# Mutating a nanobody against arsenate reductase

The target is arsenate reductase from a Paracoccaceae bacterium: MRIYGLKNCDKCRKAKQNYGLNEIIDVRESPLDDTFMEQVIAQFGDSLINRSSTTWRGLSDDQRAQDIVSLLRAYPALMKRPLIQHDDGSLTVGQIGA

The starting nanobody, numbered sequentially along its chain: EVQLVESGGGLVQPGGSLRLSCTTSTSILDFDIMGWYRQAPGKQRELVASIFYGGITNYADSMKGRFTISRDNARNTVFLEMNNLTTEDTAVYYCNAGLDVGNDRHEEYWGQGTQVTVSS

Every structure and outcome here is computed by a prediction model, and no binding was measured.

## 1. p.Asp100Leu

What happens when leucine replaces the binder's CDR3 Asp100? Predicted affinity falls steeply. The aspartate lies against target Ser53 and Thr54, hydrogen-bonding to Thr54's side chain and backbone, while its own backbone bonds to target Arg81. Leucine's side chain cannot form hydrogen bonds, which may explain why no reliable pose emerges.

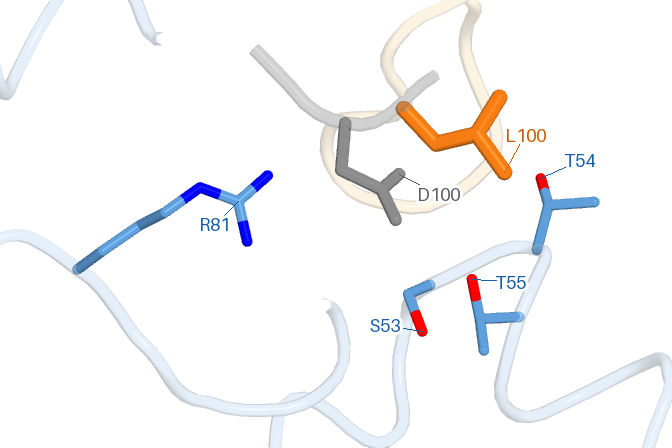
p.Asp100Leu near target Ser53, Thr54 and Arg81, with the old side chain gray, the new one orange and target residues blue. Only one of the repeated predictions is pictured each time, with dashes for its possible hydrogen bonds; the discussion ignores those that don't recur across predictions.

## 2. p.His106Pro

How does proline fare at CDR3 position 106? Predicted affinity is essentially unchanged. Histidine only grazes target Ser52 and Thr54, and proline does likewise, also brushing Arg57. Binder Ser50 and Asn58 each lose a contact at no evident cost. The starting design remains the incumbent, the best so far.

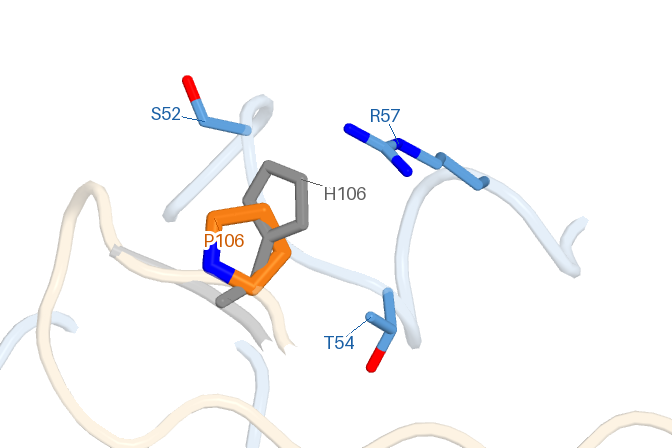
p.His106Pro with target Ser52, Thr54 and Arg57.

## 3. p.Gly102Lys

And lysine in place of CDR3 Gly102? This variant ranks lower and has no dependable pose. Glycine hardly meets target Cys9, Asp10 and Asn50, so lost contacts explain little. Perhaps the loop, in this sequence, needs glycine's flexibility.

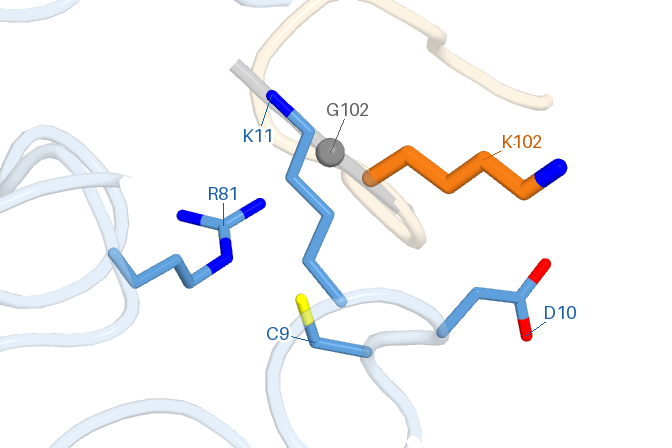
p.Gly102Lys with target Cys9, Asp10, Lys11 and Arg81.

## 4. p.Leu29Ile, p.Tyr53Ala, p.Thr57Val, p.Asp100Ser

What do mutations in all three CDRs do together? The variant is predicted to bind more weakly, and its placement is uncertain. Alanine removes the ring that rested on target Arg28, and serine shortens the polar side chain at target Thr54. Either could matter. Binder Leu29 was peripheral, and Thr57 bonded to target Gln63 through backbone, which valine also has.

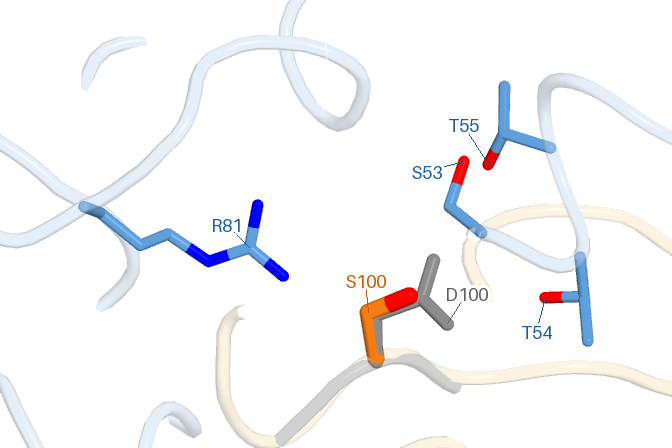
p.Asp100Ser with target Ser53, Thr54 and Arg81.

## 5. p.Leu29Tyr

What does an aromatic ring do at CDR1 position 29? The ranking holds about level. Leucine and tyrosine both merely skim target Arg28, so the extra bulk apparently finds little to grip. The incumbent stays.

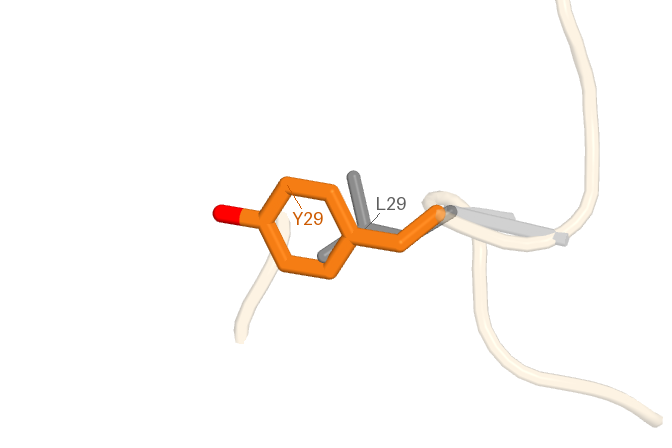
p.Leu29Tyr, with no target residue near enough to draw.

## 6. p.Ile33Asp, p.Phe52Gln, p.Asn58Val, p.Asp100Glu

What if polarity changes at three positions while Asp100 lengthens? The variant ranks far lower, without a credible pose. Binder Ile33 covered target Thr54 and Gly58, and binder Phe52 covered Thr55, Leu59 and Tyr75; polar replacements probably suit those surfaces poorly. Valine lacks the amide of binder Asn58, which bonded to target Gly58, and glutamate may overreach target Thr54. No single mutation can be blamed.

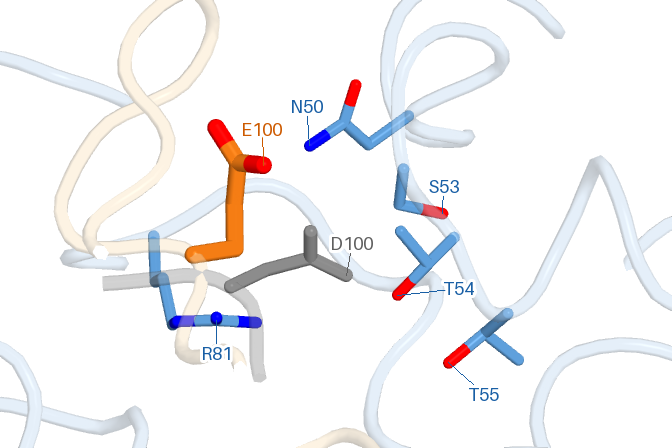
p.Asp100Glu with target Ser53, Thr54 and Arg81.

## 7. p.Asn103Arg

How does arginine do at CDR3 position 103? Predicted affinity drops sharply, and the pose becomes unreliable. Asparagine sat against target Lys80 and bonded to the backbone of Arg81, with its own backbone bonded to target Asn50. A long, positive side chain beside two basic residues plausibly brings crowding and repulsion.

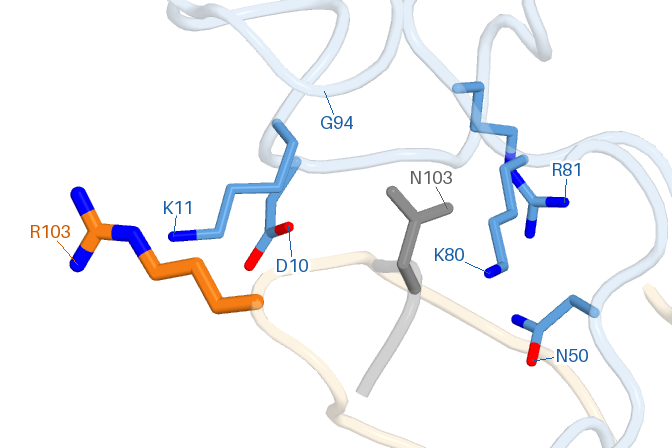
p.Asn103Arg, overlaid on the earlier design's pose, with target Asn50, Lys80 and Arg81.

## 8. p.Leu29Ile, p.Asp30Glu, p.Gly98Ala, p.His106Pro

What comes of pairing two CDR1 mutations with two in CDR3? Predicted affinity rises, and this variant becomes the incumbent with all four. Alanine's methyl group presses on target Thr54, in a helix that glycine scarcely reached. Binder Glu30 gains a backbone hydrogen bond to target Asn8, while Ile29 and Pro106 stay marginal. Binder Ile33 loses its packing, and binder Ser50 its bond to target Gly58. This comparison alone cannot divide the credit.

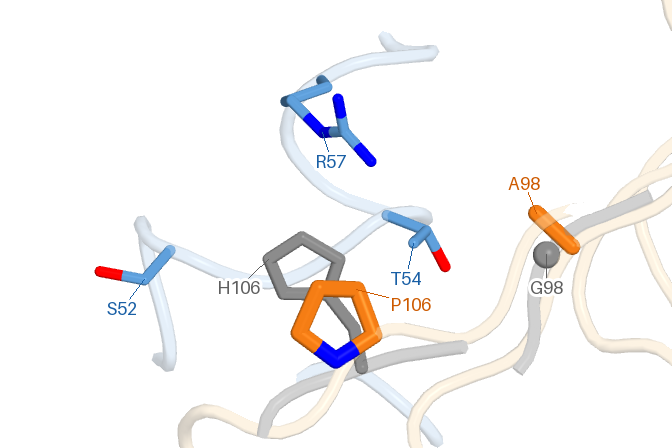
p.His106Pro and p.Gly98Ala with target Ser52, Thr54 and Arg57.

## 9. p.Phe52Trp, p.Asn58Ser, p.Asp100Pro, p.Arg105Phe

How does the new incumbent respond to these CDR2 and CDR3 mutations? The variant is predicted to bind far more weakly, with no trustworthy pose. Proline removes the carboxylate at target Thr54, and phenylalanine cannot keep Arg105's salt bridge to target Asp10. Tryptophan may overfill Phe52's site, and serine may fall short of target Gly58 and Gln63. These effects cannot be separated.

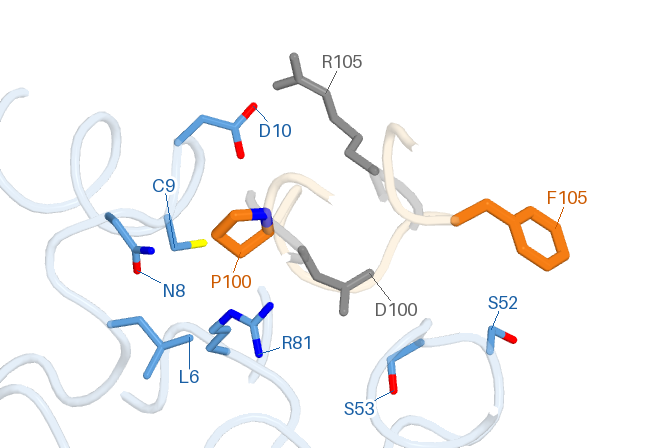
p.Asp100Pro and p.Arg105Phe with target Asp10, Ser53 and Arg81.

## 10. p.Ala98Gly

What if CDR3 position 98 alone returns to glycine? Predicted affinity falls a long way. Its packing against target Thr54 fades, and binder Arg105 loses its salt bridge to target Asp10. Binder Ile33 and Ser50 regain contacts and Glu108 settles against target Arg57, but these do not compensate. This isolates the alanine: its methyl group matters to the incumbent.

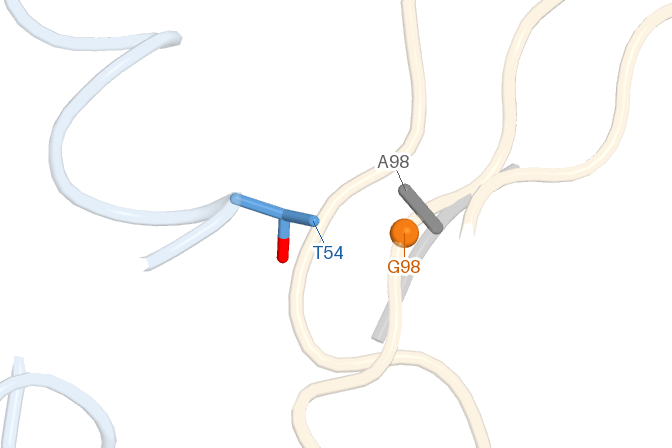
p.Ala98Gly with target Thr54.

## 11. p.Ala98Ile

What about a larger side chain there? The variant ranks far lower and cannot be placed with confidence. Taken with the glycine result, this suggests that the gap beside target Thr54 fits a methyl group but not a branched chain.

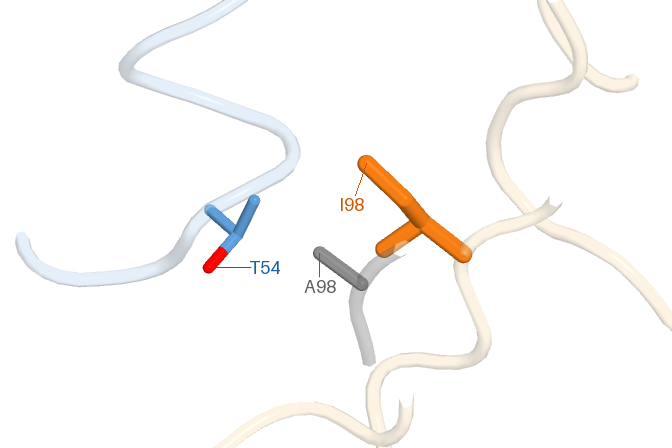
p.Ala98Ile with target Thr54.

## 12. p.Glu30Gln, p.Tyr53Ser, p.Ala98Gly, p.Arg105Ile

Where does this combination land? It ranks far below the incumbent, with an unresolved pose. Losing Ala98 was already costly alone. Serine also removes the ring on target Arg28, and isoleucine the charge facing target Asp10. Glutamine could in principle keep the backbone bond to target Asn8.

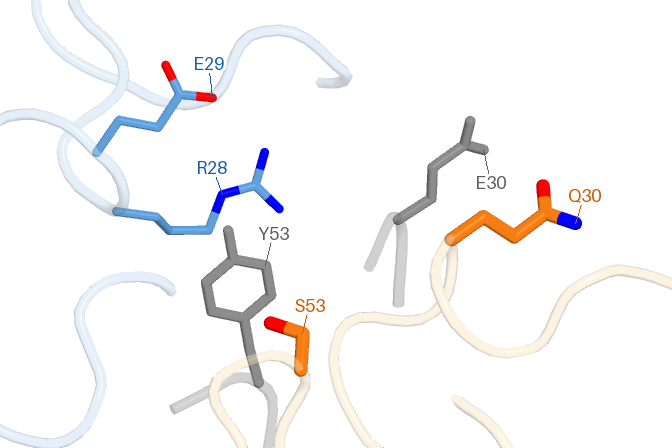
p.Glu30Gln and p.Tyr53Ser with target Arg28 and Glu29.

## 13. p.Asp32Met

What follows when CDR1 Asp32 becomes methionine? Predicted affinity falls heavily, and no convincing pose remains. The aspartate formed a salt bridge with target Arg28 and lay against Ala77. Methionine is longer and uncharged, so lost charge pairing or added bulk could be responsible.

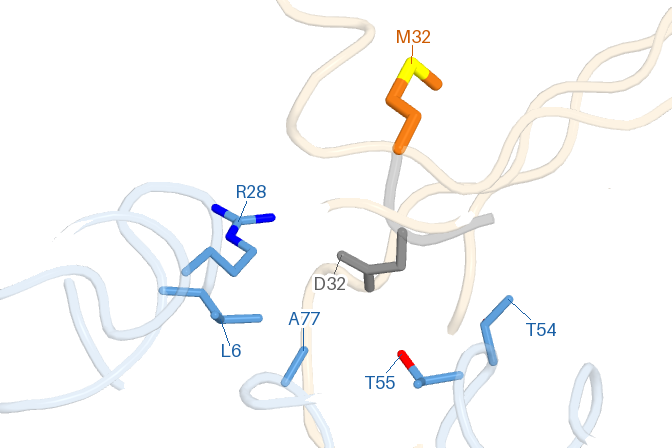
p.Asp32Met with target Arg28, Thr55 and Ala77.

## 14. p.Asp32Leu, p.Tyr53Leu, p.Leu99Phe, p.Gly102Ala

How does a set of hydrophobic replacements perform? The variant is predicted to bind much more weakly, and its pose is doubtful. Target Arg28 loses both the charge of binder Asp32 and the ring of binder Tyr53, a plausible cause. Binder Leu99 and Gly102 made only glancing contacts, and their share is unknown.

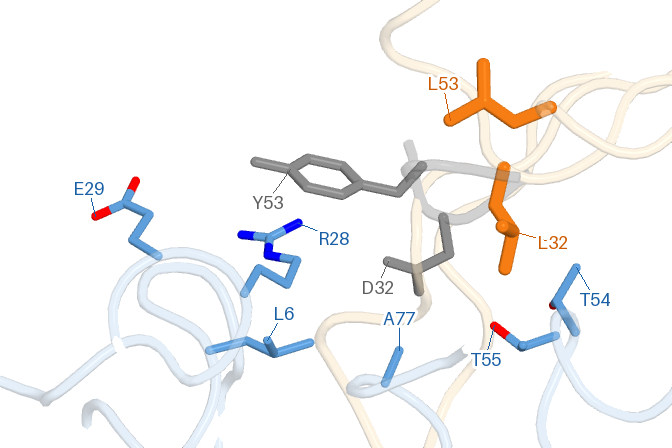
p.Asp32Leu and p.Tyr53Leu with target Arg28, Glu29 and Ala77.

## 15. p.Tyr53Glu, p.Ile56Gly, p.Asn103Leu, p.Pro106Val

What of these mutations, split between CDR2 and CDR3? The ranking falls far, and the model finds no firm placement. Glutamate might pair with target Arg28 but gives up the ring. Glycine removes the side chain resting on target Tyr75, and leucine lacks the amide that bonded to target Arg81. Binder Pro106 had little contact to lose. Several losses probably combine.

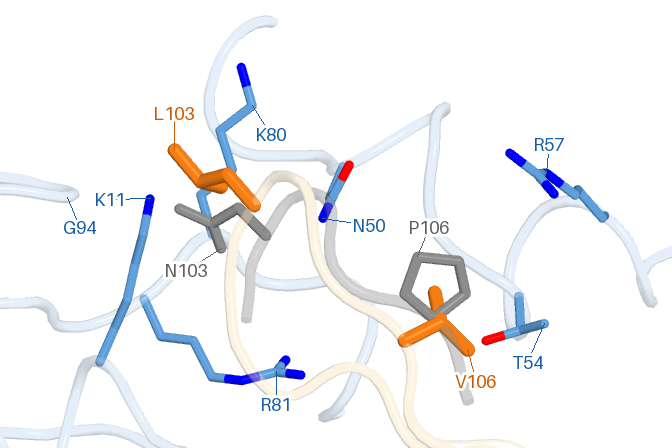
p.Asn103Leu and p.Pro106Val with target Thr54, Arg57, Lys80 and Arg81.

## 16. p.Gly102Lys

What does lysine at CDR3 position 102 do in the present incumbent? This variant is predicted to bind more tightly and takes over, carrying Lys102 forward. The lysine only brushes target Asp10, with no salt bridge. Around it, binder Val101 now nestles against target Asn8 and Cys9, and binder Glu30 gains a hydrogen bond to Asn8. Binder Asp32 lets go of target Arg28 and Ala77, and Asn103 of target Asn50.

The benefit seems indirect, perhaps a resettling of the loops. The same mutation ranked lower in the starting design, so its effect depends on the surrounding sequence.

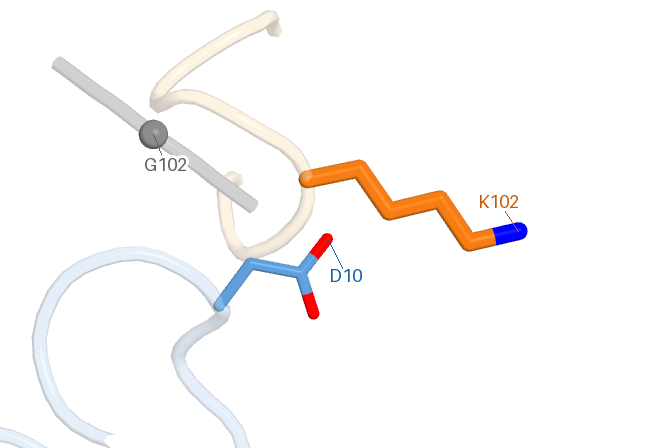
p.Gly102Lys with target Asp10, the old binder overlaid on the new pose.

## 17. p.Pro106Tyr

How does tyrosine compare with proline at CDR3 position 106? Predicted affinity drops steeply. Proline now rests on target Arg57, whereas tyrosine lies against Thr54, and binder Ala98 loses its own contact there. Hydrogen bonds from binder Glu30 to target Asn8 and binder Asn58 to target Gln63 also disappear. The large ring may displace the alanine.

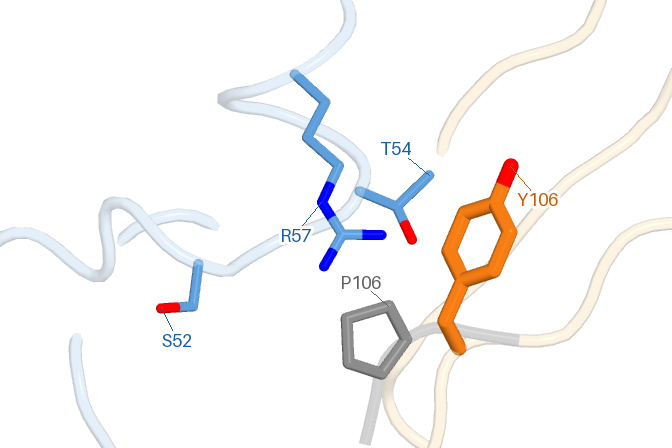
p.Pro106Tyr with target Ser52, Thr54 and Arg57.

## 18. p.Phe52Gly, p.Asp100Ser, p.Asp104Glu, p.Pro106Leu

What if two side chains shrink while two grow? The variant ranks much lower and lacks a reliable pose. Glycine removes the ring at target Leu59 and Tyr75, and serine the carboxylate at Thr54. Glutamate keeps the charge of Asp104's salt bridge to target Lys11 but changes its reach, and leucine replaces the proline on target Arg57. Any of these may contribute.

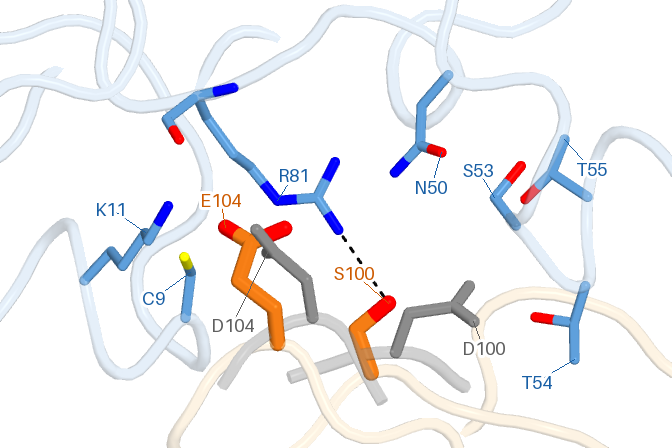
p.Asp100Ser and p.Asp104Glu with target Lys11, Thr54 and Arg81.

## 19. p.Asp32Gly, p.Phe52Leu, p.Leu99Ile, p.Pro106Lys

How do these mutations across the three loops fare? Predicted affinity falls sharply, leaving the pose uncertain. Binder Asp32 and Leu99 had only faint contacts by now. Likelier causes are leucine covering less of the target than Phe52 did, and lysine putting positive charge beside target Arg57, though neither is isolated.

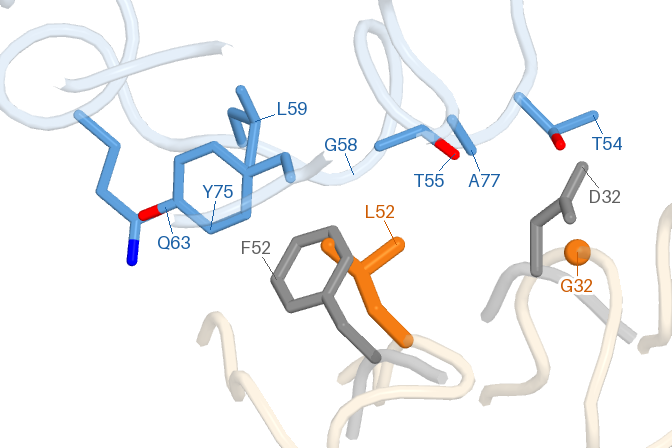
p.Phe52Leu and p.Asp32Gly with target Thr55, Leu59, Tyr75 and Ala77.

## What this target wants from a binder

The best design is variant 16, carrying p.Leu29Ile, p.Asp30Glu, p.Gly98Ala, p.Gly102Lys and p.His106Pro. It ranks far above the start, and its interface is predicted with confidence.

Its sequence is: EVQLVESGGGLVQPGGSLRLSCTTSTSIIEFDIMGWYRQAPGKQRELVASIFYGGITNYADSMKGRFTISRDNARNTVFLEMNNLTTEDTAVYYCNAALDVKNDRPEEYWGQGTQVTVSS

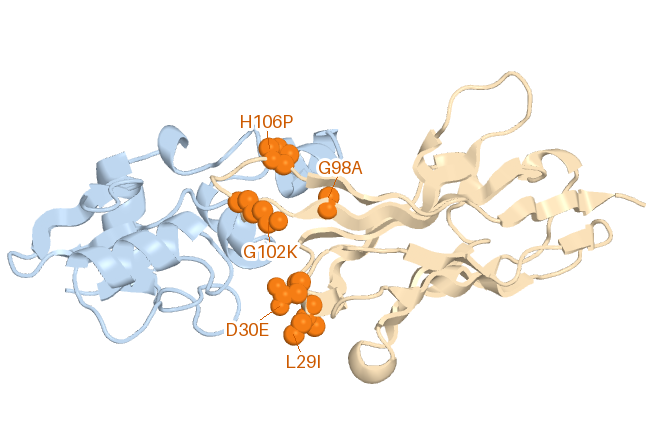
The final complex, target pale blue and binder pale orange, with side chains that differ from the start as orange spheres.

The predictions favor a close fit around target Thr54, with binder Asp100 supplying hydrogen bonds and Ala98 a small methyl group. Further along CDR3, they favor hydrophobic Val101 against target Asn8 and Cys9, acidic Asp104 at target Lys11, and compact Pro106 on target Arg57. Lys102 helps only in the later background.

In CDR2, the modelled interface uses aromatic Phe52 on target Thr55, Gly58, Leu59 and Tyr75, the Tyr53 ring on target Arg28, and hydrophobic Ile56 on target Ala74 and Tyr75. Binder Asn58 bonds to target Gly58 and Gln63, and in CDR1, Glu30 bonds to target Asn8. These positions changed only in groups, so their individual needs are less certain.

Single mutations argue against leucine at binder position 100, glycine or isoleucine at 98, arginine at 103 and tyrosine at 106. Methionine at 32 is also disfavored, although the final design does without that position's salt bridge.